# Mutating a minibinder against a GNAT family N-acetyltransferase

The target was a GNAT family N-acetyltransferase from Gammaproteobacteria.

Target sequence (possibly one domain of the protein): MKPDLHGSRIVLRSIQTDDSDDLFEIYGDIQTMEFASDPAFTSKDMIVQMLESVVQLEKSGESLEWAVMEKVTNKVIGTCGLHSFSDKGNSCEVGCLLNSSYWRQGYMSEALSLLFYHASSLGVKELYADIDEGNFRSQALFNKLDFKAKNGQFQRLL

Starting binder sequence: SRESDDELFRIVRIMYHLIKKAERRGASEAVRARLEKILAAARNHPQRNDPELQELIRKVEALLA

Here is the predicted structure of the unmutated complex.
């Protein structure tokens, strides 16, 4: 089960069909997607397909994904989630994306702090993140969140 | 069908993710197992002749060689 998580400026909540325009602004932007594994999305139909994938992966227990919504505007400005859970559920990977207009304002740090507290409540003991060598912004963010680079991954104990 | 298109989308996204992981750090035994599993799903998909999927299949095959 995936509850809403409330911060001071943002809410992490389930992604909804009405988020499609805001999400396409993120996933359809080549600059924002530079370090993502996927190519930038070329249509809003791909957002609909992504939402279906999110639902299916949650049902199978493989991942949990939240929209990051700014409270003042109700705008979805990012996504973050937990995936690749170990068999015992005591470790998983973290992924996130943020609209480039919202970088360097503390939004993703706030979002991930909420997410990590929730991960601990699920019994997760260890988090991993795969961050490209050239992705200095994400490296700085995860260092600030007490991750350590080890064996080509960023790792943190909870 | 919509279900078939949704499954293809998931396969393609998983392949992009695993290929990038393997290219960055090499294919560990665990990553190889996941690549083998997703390759089988890709090869058995009704839309396997999709050009994007075929390119990803070739990349995974090269990584597993």
């Amino acid at each position: 089960m995936k509850p809403d998580l409330h911060g001071s400026r943002i809410v992490l909540r389930s992604i909804q069909t009405d988020d499609s325009d805001d999400l396409f602004e993120i996933y359809g932007d080549i600059q924002t997607m530079e370090f993502a594994s996927d190519p930038a999305f070329t249509s809003k139909d791909m957002i609909v397909q992504m939402l279906e994938s999110v639902v299916q992966l949650e049902k199978s227990g493989e991942s949990l994904e939240w929209a990051v919504m700014e409270k003042v505007t109700n705008k979805v400005i990012g996504t973050c989630g937990l995936h690749s859970f170990s068999d015992k559920g005591n470790s998983c990977e973290v992924g996130c994306l943020l609209n480039s207009s919202y970088w360097r304002q503390g939004y993703m740090s706030e979002a991930l702090s909420l997410l990590f507290y929730h991960a601990s409540s699920l019994g997760v003991k260890e988090l991993y993140a795969d961050i490209d060598e050239g992705n200095f912004r994400s490296q700085a963010l995860f260092n600030k969140l007490d991750f350590k680079a080890k064996n080509g991954q960023f790792q943190r104990l909870l | 069908s919509r279900e078939s298109d949704d499954e293809l989308f998931r396969i393609v996204r998983i392949m992009y993710h695993l290929i990038k992981k393997a290219e960055r750090r090499g294919a560990s035994e665990a990553v190889r197992a996941r690549l083998e599993k997703i390759l089988a799903a890709a090869r058995n998909h009704p839309q396997r002749n999709d050009p994007e999927l075929q390119e990803l299949i070739r990349k995974v095959e090269a990584l597993l060689a």

All structures and binding changes described here were computed predictions, not experimental observations.

## Round 1: R34Y

R34Y, in the binder's second helix, was predicted to diminish binding. It exchanged a flexible, positive side chain for a neutral aromatic one. Neither version could be placed reliably on the target, so no contacts explained the drop. The starting design remained the template, the best design so far.

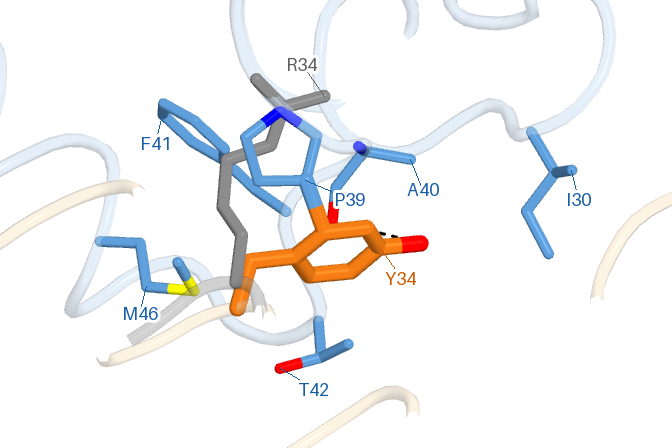
R34Y near target P39, F41 and M46, with the old binder overlaid on the new pose (old side chain gray, new one orange, target residues blue). These views use one predicted model apiece and draw its polar contacts as dashes; a bond that most other predictions lack is treated as absent in the text.

## Round 2: D5K

Computed binding went down with D5K, a charge reversal near the start of the binder's first helix. The binding mode was uncertain both before and after, leaving the cause unknown. The mutation was dropped.

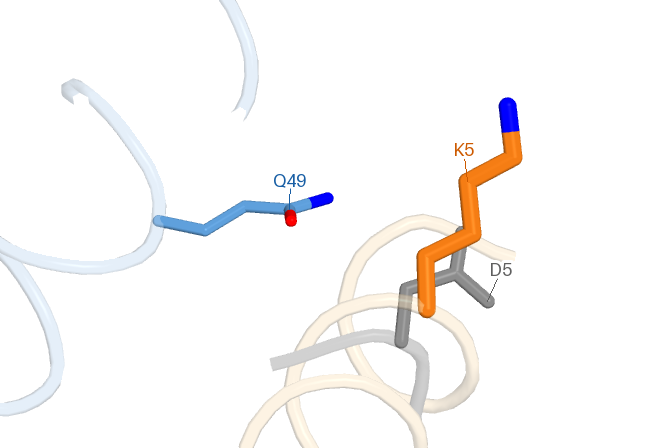
D5K beside target Q49.

## Round 3: K21H, R24L and R25L

Together, K21H, R24L and R25L were predicted to diminish binding. They stripped positive charge from the far end of helix 1 and made it more hydrophobic. That charge may have been useful, but neither design had a trustworthy pose in which to check. The template was unchanged.

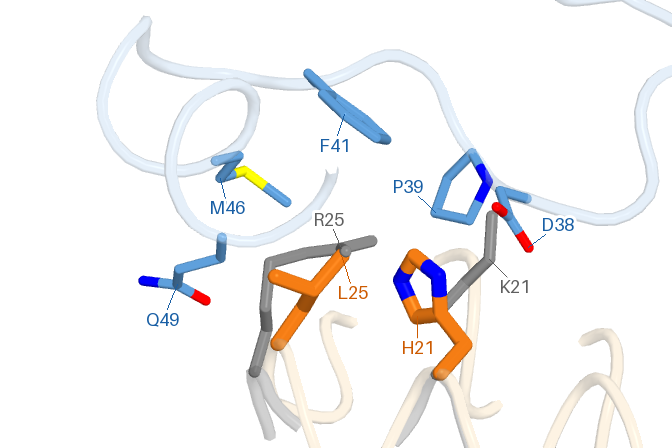
R25L and K21H near target D38, P39, F41, M46 and Q49, with the old binder overlaid on the new pose.

## Round 4: K21Y

With K21Y, computed binding went down. An aromatic ring replaced a charged amine on helix 1, and the binder still found no well-defined position on the target, so the loss had no structural explanation. The template kept its lysine.

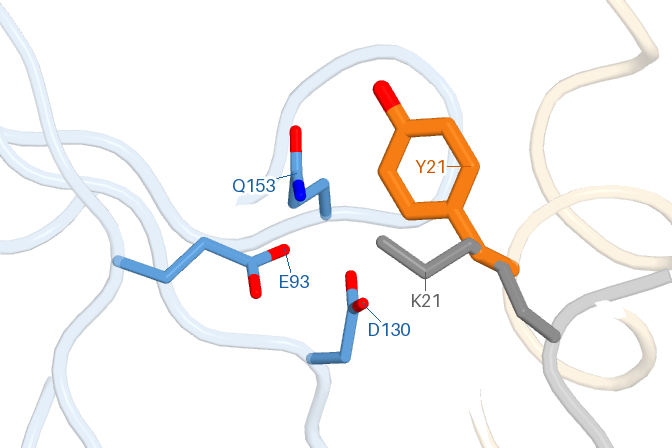
K21Y with target E93, D130 and Q153.

## Round 5: K20R

K20R, in helix 1, left computed binding about the same. Unlike the template, this variant could be placed with confidence. Binder R20 hydrogen-bonded to the backbone of target A36, rested against target S37 and formed a salt bridge with target D132. A long, positive side chain suited that mix of backbone and acidic partners, but the contacts brought no overall gain, and K20R was not adopted.

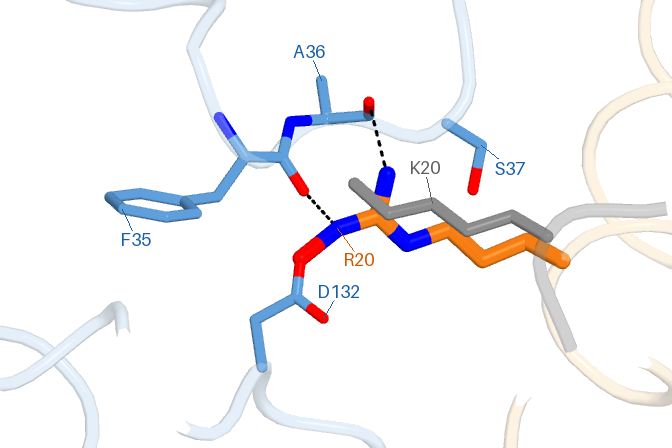
K20R among target F35, A36, S37 and D132.

## Round 6: A41K

A41K, in helix 2, was predicted to boost binding. The binder went from an uncertain placement to a well-defined one, yet its new lysine made no lasting contact with the target. The effect may have been indirect, through the binder's fold or overall charge, since the contacts did not explain it. The A41K variant became the template.

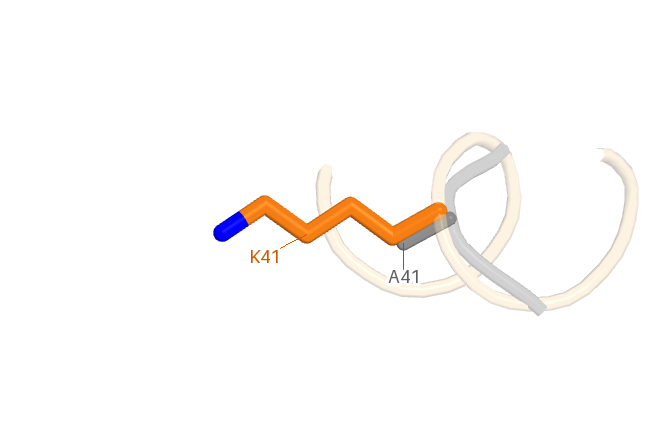
A41K, with no target residue close enough to be drawn.

## Round 7: R2K, D5S and K21R

Computed binding went down sharply when R2K, D5S and K21R were combined in helix 1. In the template, binder R2 and D5 only grazed target V48 and Q49, respectively, whereas binder K21 formed salt bridges with target E93 and D130. The variant had no dependable pose.

Arginine preserved the charge at position 21, but its broader tip may have fitted less well between the two acids. The other mutations could also have contributed, and all three were discarded.

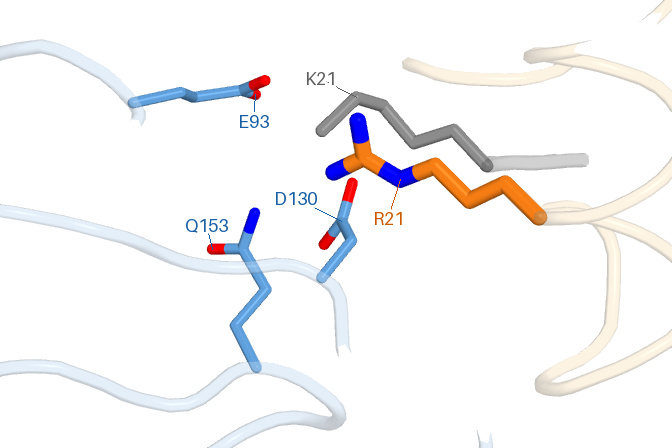
K21R with target E93, D130 and Q153.

## Round 8: R10M

R10M, in helix 1, was predicted to diminish binding. Binder R10 had made only glancing contact with target S53 and Q56, and with uncharged methionine in its place the complex became uncertain. Such light contacts offered little explanation for the loss. The template retained R10.

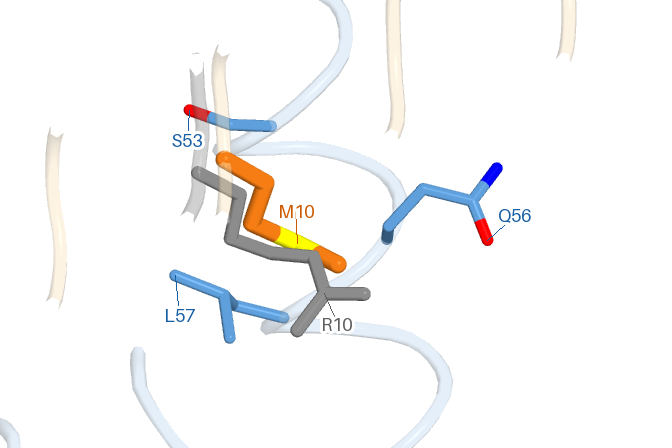
R10M beside target S53, Q56 and L57.

## Round 9: F9W, Y16N and R24N

The helix 1 combination of F9W, Y16N and R24N sent computed binding far down. Binder F9 had nestled against target M46, Q49 and M50, binder Y16 had lain against target P39, and binder R24 had formed a salt bridge with target D132. No reliable placement survived.

Tryptophan may have been too bulky for the methionine-rich patch, while the asparagines offered neither a ring for the proline nor a charge for the aspartate. These effects could not be separated, and the template stood.

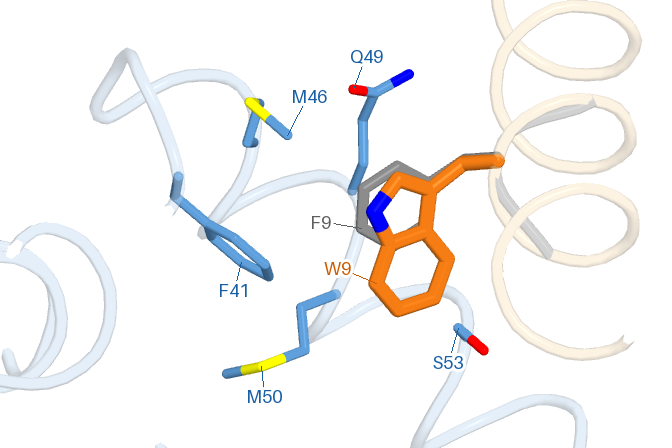
F9W near target F41, M46, Q49 and M50, with the variant overlaid on the earlier design's pose.

## Round 10: Y16L

On its own, Y16L was predicted to diminish binding greatly. The binder's tyrosine had rested against target P39, and the leucine variant had no settled pose. Aromatic faces often stack favorably on proline rings, so hydrophobicity alone may have been a poor substitute. Y16 stayed.

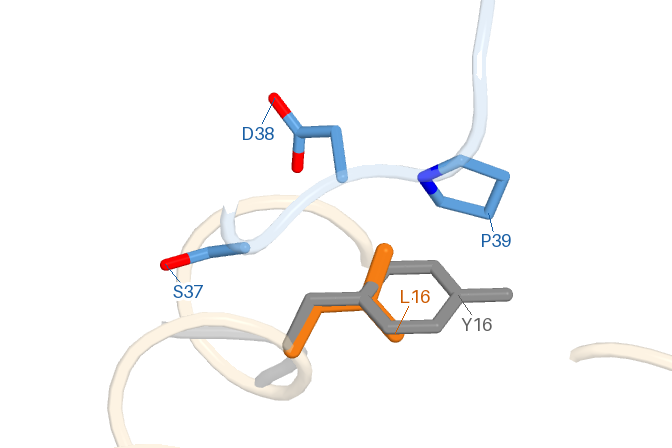
Y16L near target S37, D38 and P39, with the variant overlaid on the earlier design's pose.

## Round 11: Y16M

Computed binding went down steeply with Y16M. Methionine can adapt its shape more readily than leucine, but replacing the ring that met target P39 again left the binder's position unresolved. Flexibility apparently did not compensate for the missing flat surface, and the mutation was set aside.

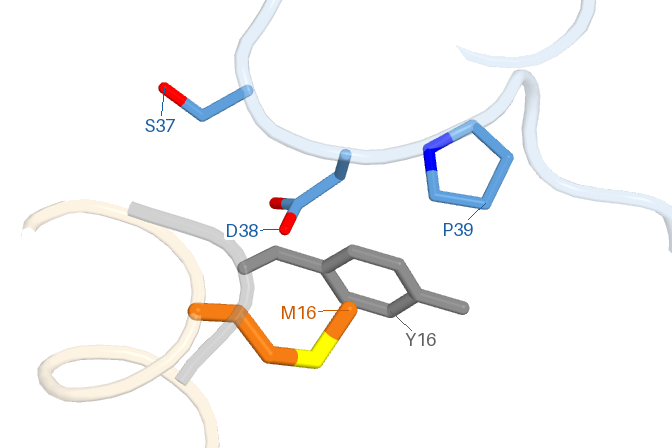
Y16M beside target S37, D38 and P39.

## Round 12: Y16V

Y16V was predicted to diminish binding by a wide margin, and the template was kept. The variant had no credible pose. Valine is short and favors helices only weakly, so it may have failed to reach target P39 or unsettled helix 1.

The simplest reading of all three single substitutions was that the site needed something specific to tyrosine, probably its ring, although a role for its hydroxyl was not excluded.

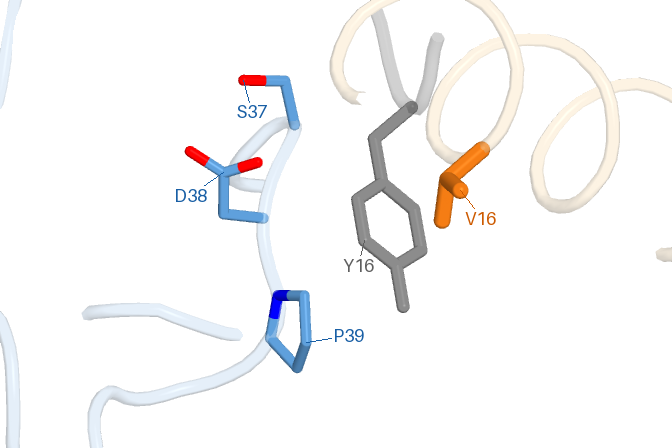
Y16V with target S37, D38 and P39.

## Round 13: H17D

Computed binding went up with H17D, in helix 1. The histidine had brushed target S37 and H83, while the aspartate brushed only S37. Nearby, binder Y16 came to rest against target D38, and binder R13 lost its packing with that residue.

Because the aspartate itself did so little at the interface, the benefit may have come from letting its neighbors settle differently against the target loop. H17D joined A41K in the template.

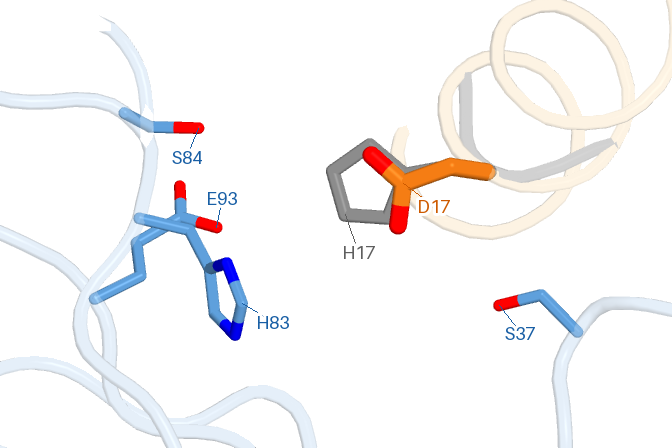
H17D near target S37, H83, S84 and E93.

## Round 14: D6L

D6L, in helix 1, made essentially no difference to computed binding. Binder D6 had sat close to another negative residue, target E52. Leucine removed that like-charge pairing and lay against target Q49 and E52. Binder F9 also gained packing with target S53, and binder R13 regained it with target D38.

These changes looked chemically favorable, so the contacts did not account for the flat result. The template stayed as it was.

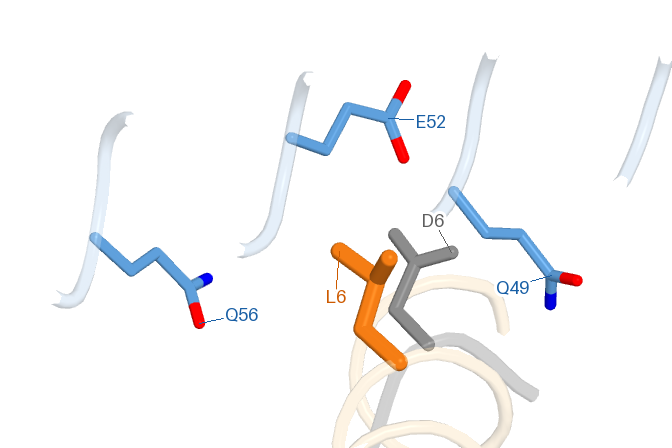
D6L beside target Q49, E52 and Q56.

## Round 15: R10Q, K20I and R24K

As a set, R10Q, K20I and R24K were predicted to diminish binding strongly. The binder still had a defined pose. Its R10 had leaned on target S53 and Q56, whereas the glutamine hydrogen-bonded to target S53 and met target L57.

Isoleucine at binder position 20 kept the contact with target S37 but lost the salt bridge to target D132. Lysine at position 24 still bridged to D132, but lacked the arginine's packing against target D130 and I131 and its hydrogen bond to the I131 backbone. A thinner network around this acidic loop was a plausible cause, though no mutation was isolated. None was kept.

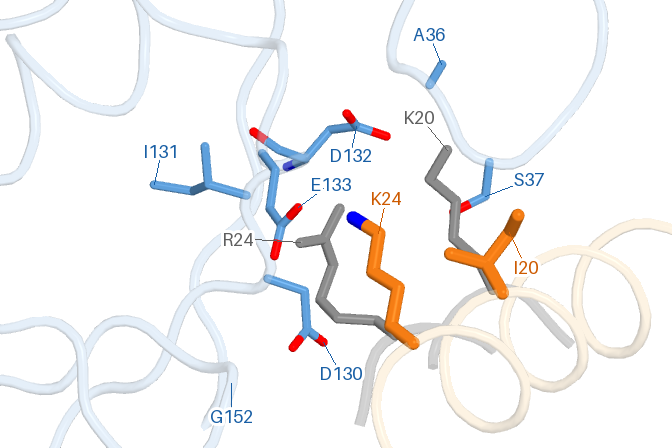
R24K and K20I with target A36, S37, D130, I131 and D132.

## Round 16: D5F, F9Y and R24K

With D5F, F9Y and R24K in helix 1, computed binding went down heavily. Binder D5 had only skimmed target Q49, but binder F9 had sat among target F41, M46, Q49 and M50, and binder R24 had engaged target D130, I131 and D132. The variant could not be placed reliably.

Burying a tyrosine hydroxyl in a largely nonpolar patch may have been costly, and lysine offered fewer hydrogen-bond donors than arginine. The share of each mutation was unknown, and the set was rejected.

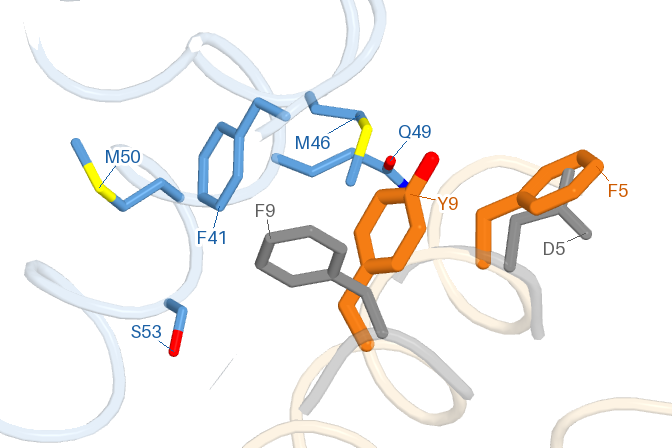
F9Y and D5F near target F41, M46, Q49 and M50, with the variant overlaid on the earlier design's pose.

## Round 17: F9I, R10E and R24K

F9I, R10E and R24K were together predicted to diminish binding severely. No clear binding mode remained. Isoleucine may have filled the patch around target F41, M46 and M50 less well than phenylalanine. Glutamate replaced an arginine that had met target S53 and Q56, bringing negative charge toward the helix bearing target E52.

Every variant that replaced binder R24 had fared worse, which suggested that its contacts with the acidic loop mattered, but it had never been changed alone. The template was retained.

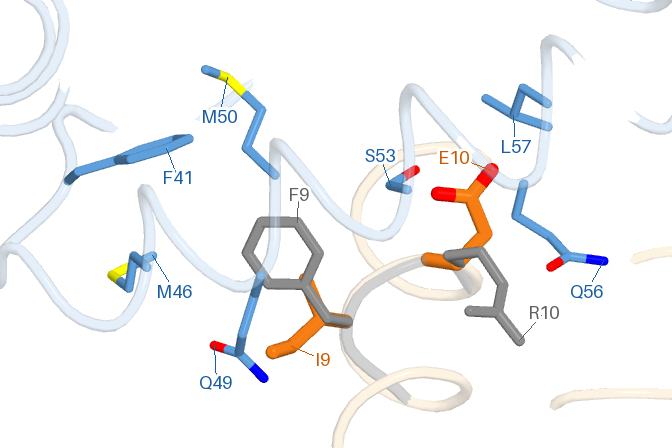
F9I and R10E near target F41, M46, M50, S53 and Q56, with the variant overlaid on the earlier design's pose.

## Round 18: D6L, R10M and I14E

Computed binding went up sharply with D6L, R10M and I14E, all in helix 1. Binder L6 removed the like charge near target E52 and lay along target Q49, E52 and S53. Binder M10 preserved the arginine's contacts with target S53 and Q56 and also reached target L57. Binder position 14 had no persistent target contact as either isoleucine or glutamate.

Elsewhere, binder R24 gained a salt bridge with target D130 while losing its packing against target D132, and binder R34 gained a salt bridge with target E93.

D6L alone had been neutral, and R10M alone had been unfavorable on an earlier template. One helical turn apart, the two may have worked jointly as a nonpolar ridge beside binder F9. I14E was never tested alone and could have helped indirectly, so the credit belonged to the set. All three were carried forward.

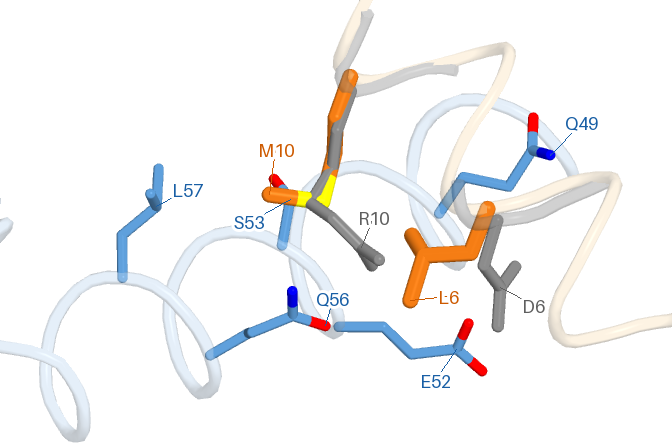
D6L and R10M with target Q49, E52, S53, Q56 and L57.

## The resulting design

The best design came from round 18 and carried D6L, R10M, I14E, H17D and A41K. Its computed binding was far above that of the starting design, and its interface was predicted with confidence.

Final binder sequence: SRESDLELFMIVREMYDLIKKAERRGASEAVRARLEKILAKARNHPQRNDPELQELIRKVEALLA

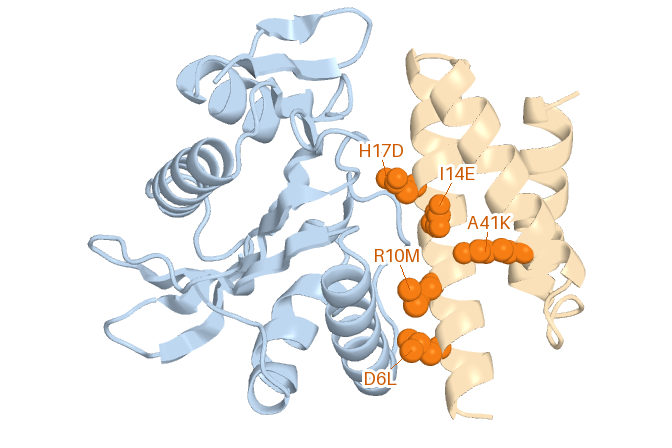
The whole final complex, with the target pale blue, the binder pale orange and the side chains that differ from the start shown as orange spheres.

## What the predictions favored for this target

The predictions favored a binder whose first helix presented nonpolar side chains near its start, an aromatic ring in the middle and positive charges at its far end. Binder F9 occupied the patch formed by target F41, M46, Q49 and M50. Binder L6 and M10 covered the target helix from Q49 to L57, a benefit seen only when they came together with E14. Binder Y16 lay against target D38 and P39 and had the clearest support from single mutations.

Long, basic side chains matched the target's acids. Binder R2 paired with target D45 and E52, and binder R13 with target D38. Binder K20 bridged to target D132 and hydrogen-bonded to the backbone of target F35 and A36, and arginine was tolerated there in the starting design. Binder K21, R24 and R25 converged on target D130, while binder K21 and R34 reached target E93. Binder D17 and K41 were also favored, despite little or no direct contact.

The predictions argued against aliphatic replacements for binder Y16 and against tyrosine at binder positions 21 and 34. Less certainly, because the evidence came from combined mutations, they also disfavored reshaping binder F9, removing positive charge from the far end of helix 1, and exchanging binder R24 even for lysine.